# Side-chain swaps in a minibinder for bacterial thioredoxin

The target was a bacterial thiol reductase thioredoxin.

Target sequence: MNNALSGGRTLYMEQPNSEIVQCSQCGAKNRVPLYRTNEKAKCGKCGSLLNPAAGEDEKPYLLRCTECGARNKVPAGKTDKGPVCGVCKKPLRTEEIFKPQPVMVTEASFQKDVLGSPLPVLLFAWAPWCTTCRTFMPVIDGYAREVRGRVRVAKMNVDQTPNLASTYAIMSVPQIFVFDGGKLRENFPGAMQKNEIEMRMSRYL

Starting binder sequence: SKAERLLSRLIEVLEEGGFSESPLRKVKNYRDKLRNGEFKFESEEERRKTERRIEKIIEVYERKLRRQRQ

Folding the sequences together gives this model.
């Protein structure tokens, strides 16, 4: 399957958009959209979870309030229920945590997408002339899919962001930056394997 | 090399300014890797663009230094 973000097109495939799931508690059949089969879909008749393993496997989301910076645990089943910050009572920006990624960062979007992120951010600085960067792209893209909702993965083309490149003293690419709570926490040069990325990001999860 | 001279100049500016959240350690490490061959440019284009970026970084910190002294 081609990576859609590498300049190739995402292959369109026809698939069923729902499936029938039989409730294990009451036996009722429920039609569930495919985008919800890995979520906490509930039986329409008795209210039991249709996929109990999904509930057991889902850890709470750790979100920073974009108004006051406080960390909040949001249960996986509550991200669409309008949760509020426990400290300042403002709405948590849960719609932001599932946006498509990697997020393409520009000079104009950096403040909102990186510094204002409710999630820790892994920012990959790259350039079109960088062969190592292109080789590393699939690793970044794969990681971005796996951590959607828990780590924001962003890309920044340093040729198109000269002021940011100067601000963060980006002298070589590839370069990886980790932001959390609007602050730069780590930066390290070079490409690395996915498990090294996972190890370094674990402290922010 | 030109890249090494630019990095040495950037280090001088950073040391003189004593800036909070300074990239001084990062810049020193990069210069050392370039000097000892641990890092090499893959192409002339990479080298040229990197040198221009370092020049811009120097300009940024030189402006910061001037503001600090006013």

All structures and effects on binding described here came from computational prediction, not from laboratory measurement.

## The binder's second and third helices

K26Y, when placed in the starting design, shifted predicted binding unfavorably. Lys26, in the binder's second helix, had hydrogen-bonded to the backbone of target Tyr168 and Ala169 and rested against Met171. The tyrosine candidate could not be placed reliably on the target, perhaps because a bulky ring fitted poorly there. The starting design remained the reference, the best design so far and the basis for the next swap.

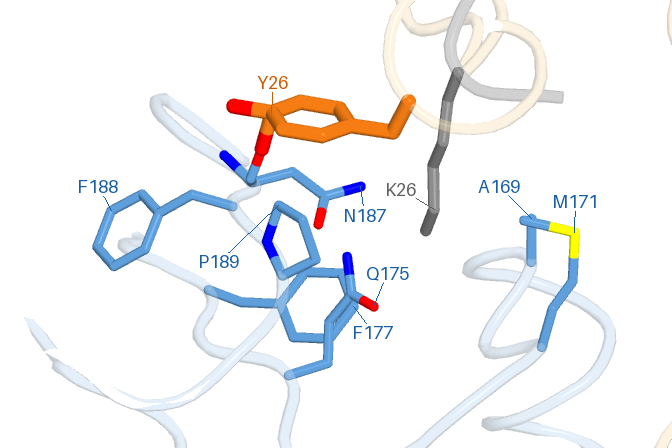
K26Y is shown with the old side chain in gray, the new one in orange and target residues, including Ala169, Met171 and Asn187, in blue. Each close-up shows one of several predicted models, with close polar atoms joined by dashes; the text follows the consensus of the predictions, so the two can differ.

With K56R, the candidate ranked above the reference in predicted binding. Lys56, in the binder's third helix, had only grazed target Ser166, whereas arginine lay against target Pro162. Binder Lys49 also gained packing against target Asp159. Arginine's broad, flat tip may have offered the proline ring a better surface. This candidate became the reference.

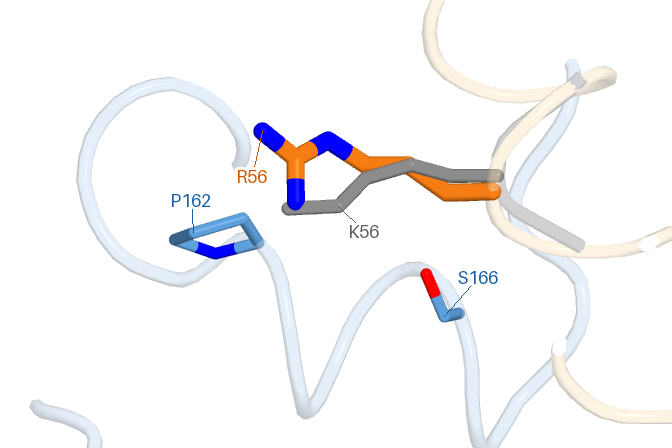
K56R is shown beside target Pro162 and Ser166.

Once P23V/R53F was made, the modelled interaction was severely undermined. In the reference, binder Pro23 touched target Ala169, while binder Arg53 leaned on target Trp129 and hydrogen-bonded to the backbone of Ile170 and Met171. The candidate had no dependable binding arrangement. Phenylalanine cannot supply those bonds, but either swap could have contributed, and neither was kept.

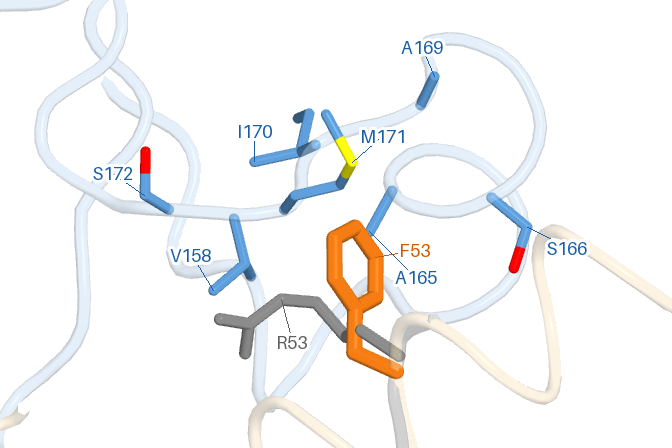
R53F is shown near target Ala165, Ile170 and Met171, with the candidate laid onto the earlier design's pose.

With R53W swapped in alone, the design ended up a far weaker predicted binder. Its position on the target was uncertain. Tryptophan's rigid rings probably could not follow arginine's slender path to the backbone of target Ile170 and Met171, and the swap was dropped.

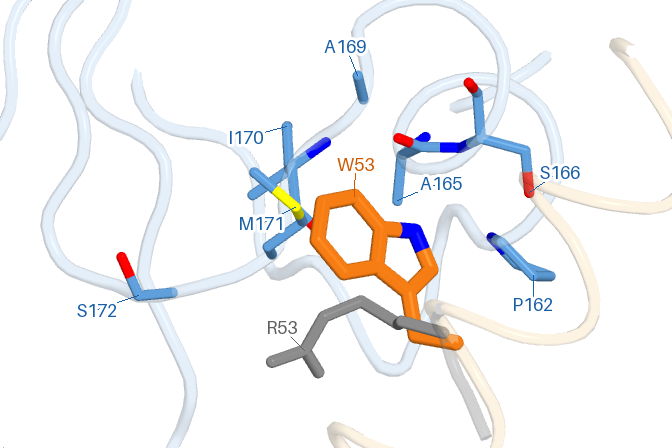
R53W is overlaid on the earlier design's pose near target Pro162, Ile170 and Met171.

## Around target Ile170 and Met171

Predicted binding by the V27A candidate far surpassed that of the reference. Both valine and alanine, in the binder's second helix, contacted target Met171. With alanine, however, binder Leu10 and Ile57 also reached that methionine, and binder Glu42 gained a hydrogen bond to target Thr131. Trimming the branched side chain plausibly let the methionine settle among all three binder helices. V27A joined K56R in the reference.

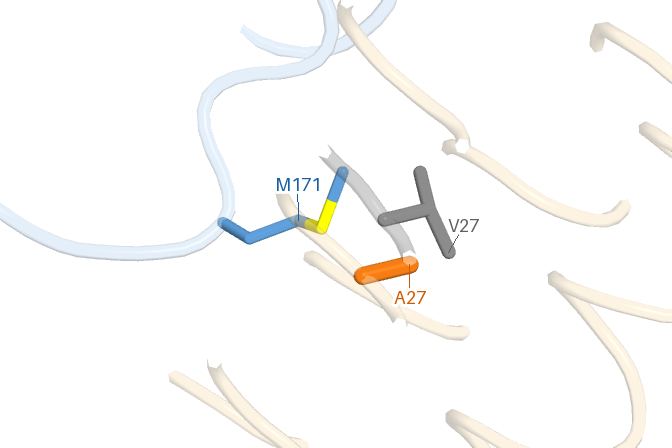
V27A is shown next to target Met171.

R53Q/R56K, when placed in this reference, shifted predicted binding sharply for the worse. Binder Arg53 had been lying against target Val158 and Ala165 while still bonding to the Ile170 and Met171 backbone, and binder Arg56 had met target Pro162. No trustworthy complex emerged. The pair shortened one side chain and undid an earlier favorable swap, so both may have mattered. Both arginines stayed.

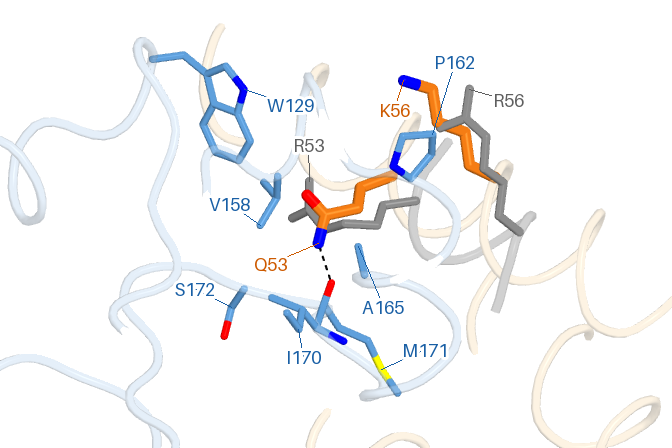
R53Q/R56K is shown with target Val158, Pro162, Ala165, Ile170 and Met171.

With R53N, the candidate was predicted to rank far below the reference as a binder and was set aside. It could not be positioned with confidence. Asparagine can donate hydrogen bonds, but it was probably too short to pass target Val158 and Ala165 and reach the backbone that arginine had held.

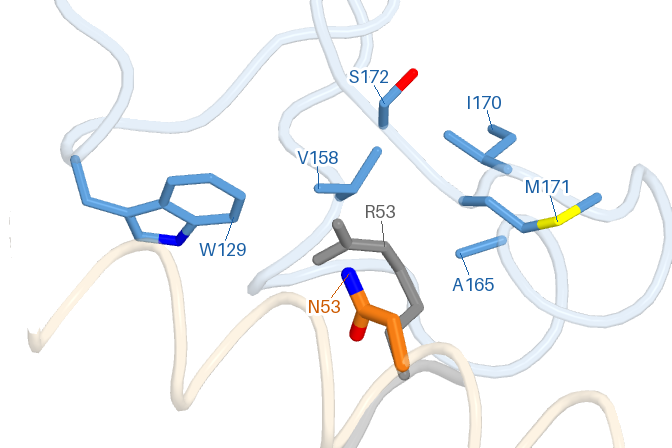
R53N is shown among target Val158, Ala165, Ile170 and Met171.

Once L10F/E46A was made, the computed interaction was strengthened. Phe10, in the binder's first helix, kept leucine's contact with target Met171, and Ala46, in its third, kept glutamate's contact with target Trp129. Binder Lys26 gained packing and a backbone hydrogen bond with target Asn187, and binder Glu42 met target Cys130. Aromatic rings pair well with methionine, and alanine offers tryptophan a small nonpolar surface, but the two effects were not separated. Both swaps entered the reference.

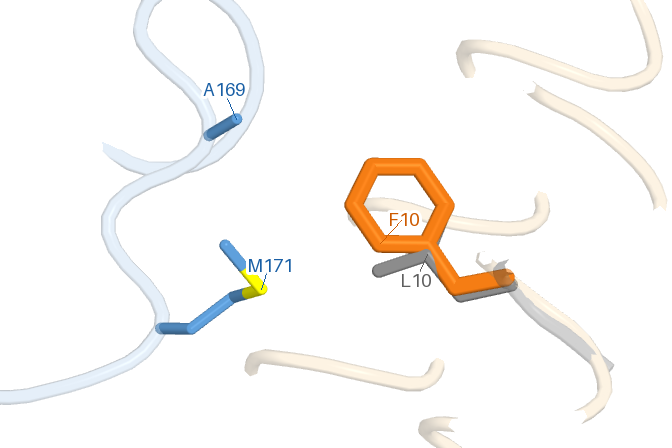
L10F is shown beside target Ala169 and Met171.

With R53Q swapped in alone, the design ended up a weaker predicted binder. Glutamine kept the hydrogen bond to the backbone of target Ile170 but lost the one to Met171, along with the packing against Val158 and Ala165. Binder Arg56 left target Pro162, and binder Glu42 traded its contact with target Cys130 and a bond to Thr131 for bonds to Thr132. Glutamine seemed to do only part of arginine's job and was not kept.

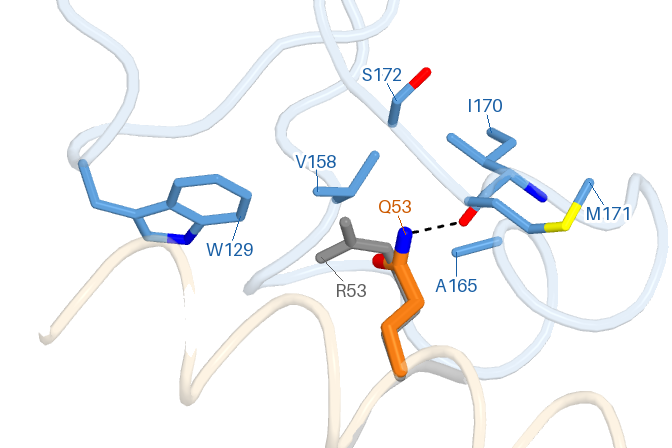
R53Q is shown with target Val158, Ala165, Ile170 and Met171.

## The target's Trp129 loop and nearby surface

Predicted binding by the K49V candidate trailed that of the reference. Lys49, in the binder's third helix, had both lain against target Trp129 and formed a salt bridge with Asp159. Valine kept only the tryptophan contact. Binder Glu45 also lost target Trp129, and binder Lys26 lost target Asn187. The missing charge pair was a likely cause, and lysine stayed.

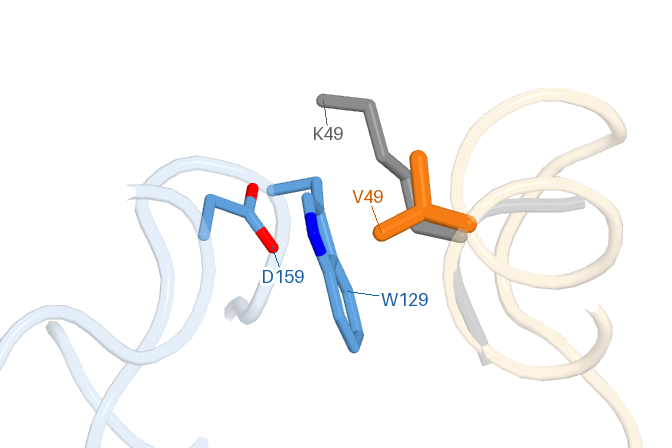
K49V is shown with target Trp129 and Asp159.

E42D, when placed in the reference, left predicted binding about where it was. From a binder loop, the shorter aspartate still hydrogen-bonded to the backbone and side chain of target Thr131, though it gave up glutamate's packing against Cys130 and Thr131. This suggested that the polar contacts mattered more than the packing. The reference kept Glu42.

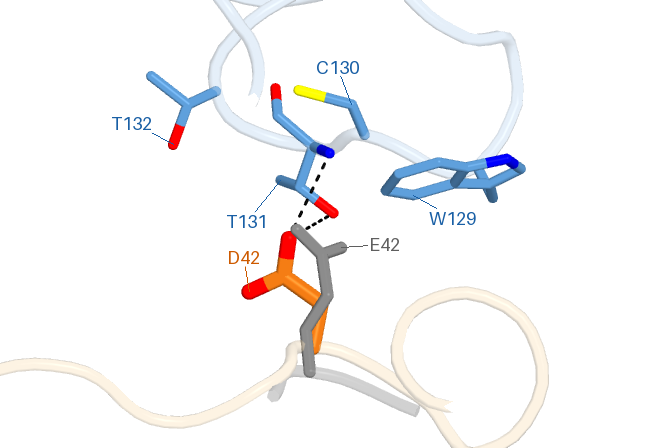
E42D is shown alongside target Trp129, Cys130, Thr131 and Thr132.

With L7F/R53Y, the candidate ranked far below the reference in predicted binding. Leu7, in the binder's first helix, had only brushed target Met171, whereas binder Arg53 had bonded to the target backbone. No reliable arrangement was found. Another ring at position 53 was a plausible cause, although L7F was never tried alone. Neither swap was retained.

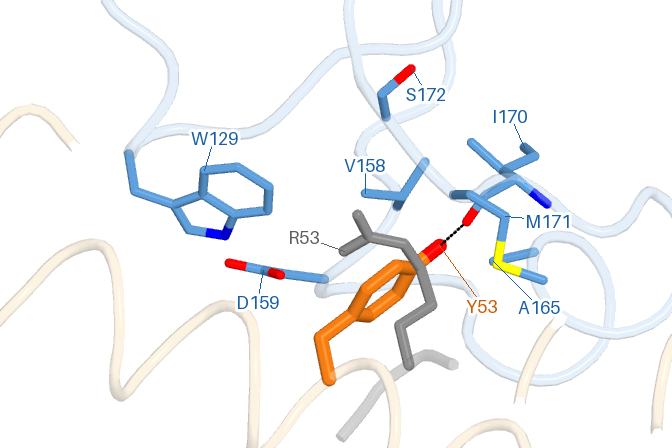
R53Y is shown near target Trp129, Val158, Asp159, Ile170 and Met171.

Once A46I was made, the modelled interaction was greatly undermined. Isoleucine still touched target Trp129, as alanine had, but binder Lys26 lost target Asn187 and binder Glu42 lost target Cys130. The branched side chain may have nudged the binder out of position, though these contact changes did not fully explain so large a drop. Alanine stayed.

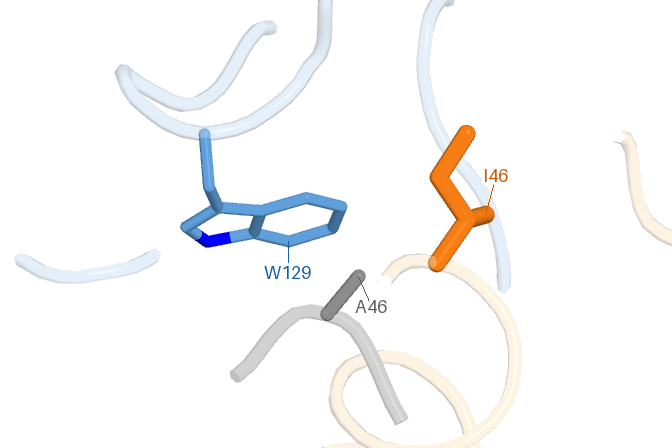
A46I is shown against target Trp129.

## Target Met171 and the neighboring strands

With R53M swapped in, the design ended up a far weaker predicted binder. It had no well-defined placement and was discarded. Methionine resembles arginine's long nonpolar stem but cannot donate hydrogen bonds to the backbone of target Ile170 and Met171, which suggested that the stem alone was insufficient.

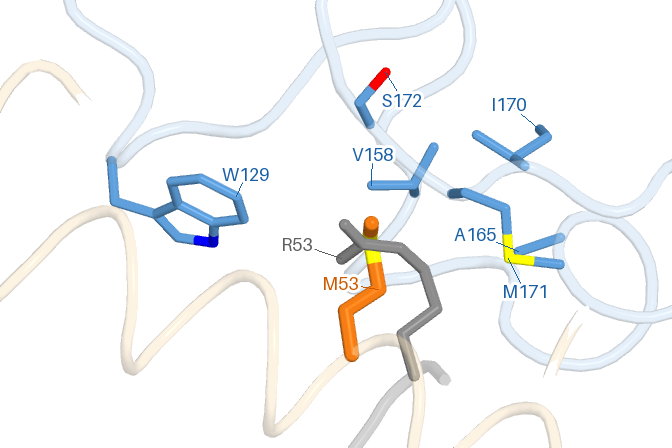
R53M is shown amid target Val158, Ala165, Ile170 and Met171.

Predicted binding by the K26N candidate resembled that of the reference. Asparagine lost lysine's hydrogen bonds to target Asn187 and only skimmed Met171, Gln175, Asn187 and Pro189. Meanwhile, binder Leu7 settled against target Met171 and binder Phe10 reached target Ala169, possibly offsetting the loss. The reference kept Lys26.

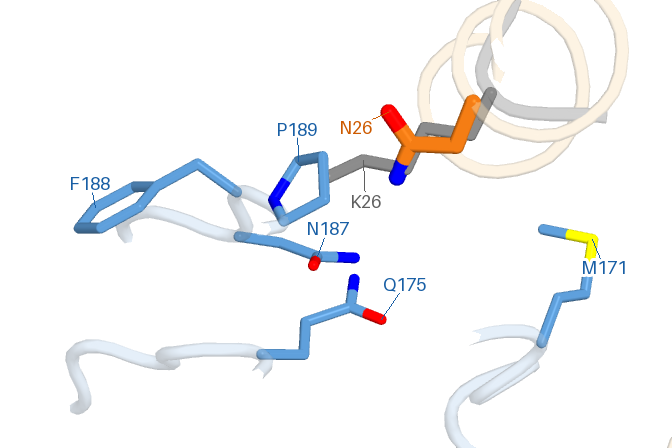
K26N is shown near target Met171, Gln175, Asn187 and Pro189.

## The interface as a whole

The best design carried L10F/V27A/E46A/K56R. It had a confidently modelled interface and was predicted to bind far better than the start.

Its sequence: SKAERLLSRFIEVLEEGGFSESPLRKAKNYRDKLRNGEFKFESEEARRKTERRIERIIEVYERKLRRQRQ

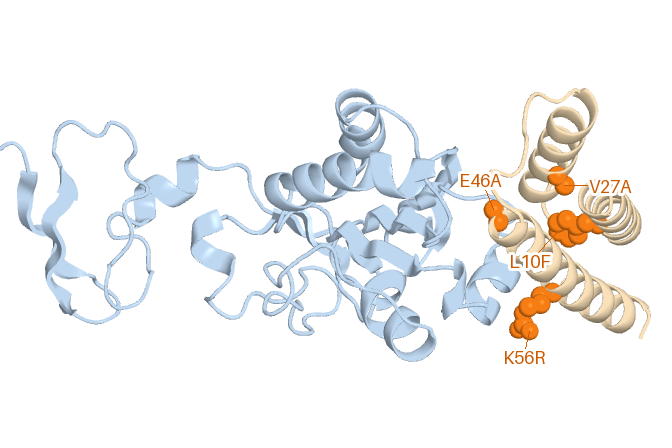
The final complex is shown with the target in pale blue, the binder in pale orange and the L10F/V27A/E46A/K56R side chains as orange spheres.

The predictions favored a binder that surrounded target Met171 with Phe10, Tyr30, Ile54 and Ile57, with a small alanine at position 27 apparently making room. They consistently favored arginine at binder position 53, whose length and hydrogen-bonding tip suited the backbone of target Ile170 and Met171. Every candidate with an aromatic residue, an amide or methionine there fared worse.

Elsewhere on the binder, the predictions preferred lysine at 49 for target Trp129 and Asp159, arginine at 56 for target Pro162, and a small side chain at 46 beside target Trp129. Either acidic residue served at binder position 42, and either lysine or asparagine at 26. They argued against tyrosine at 26, valine at 27 or 49, and especially isoleucine at 46.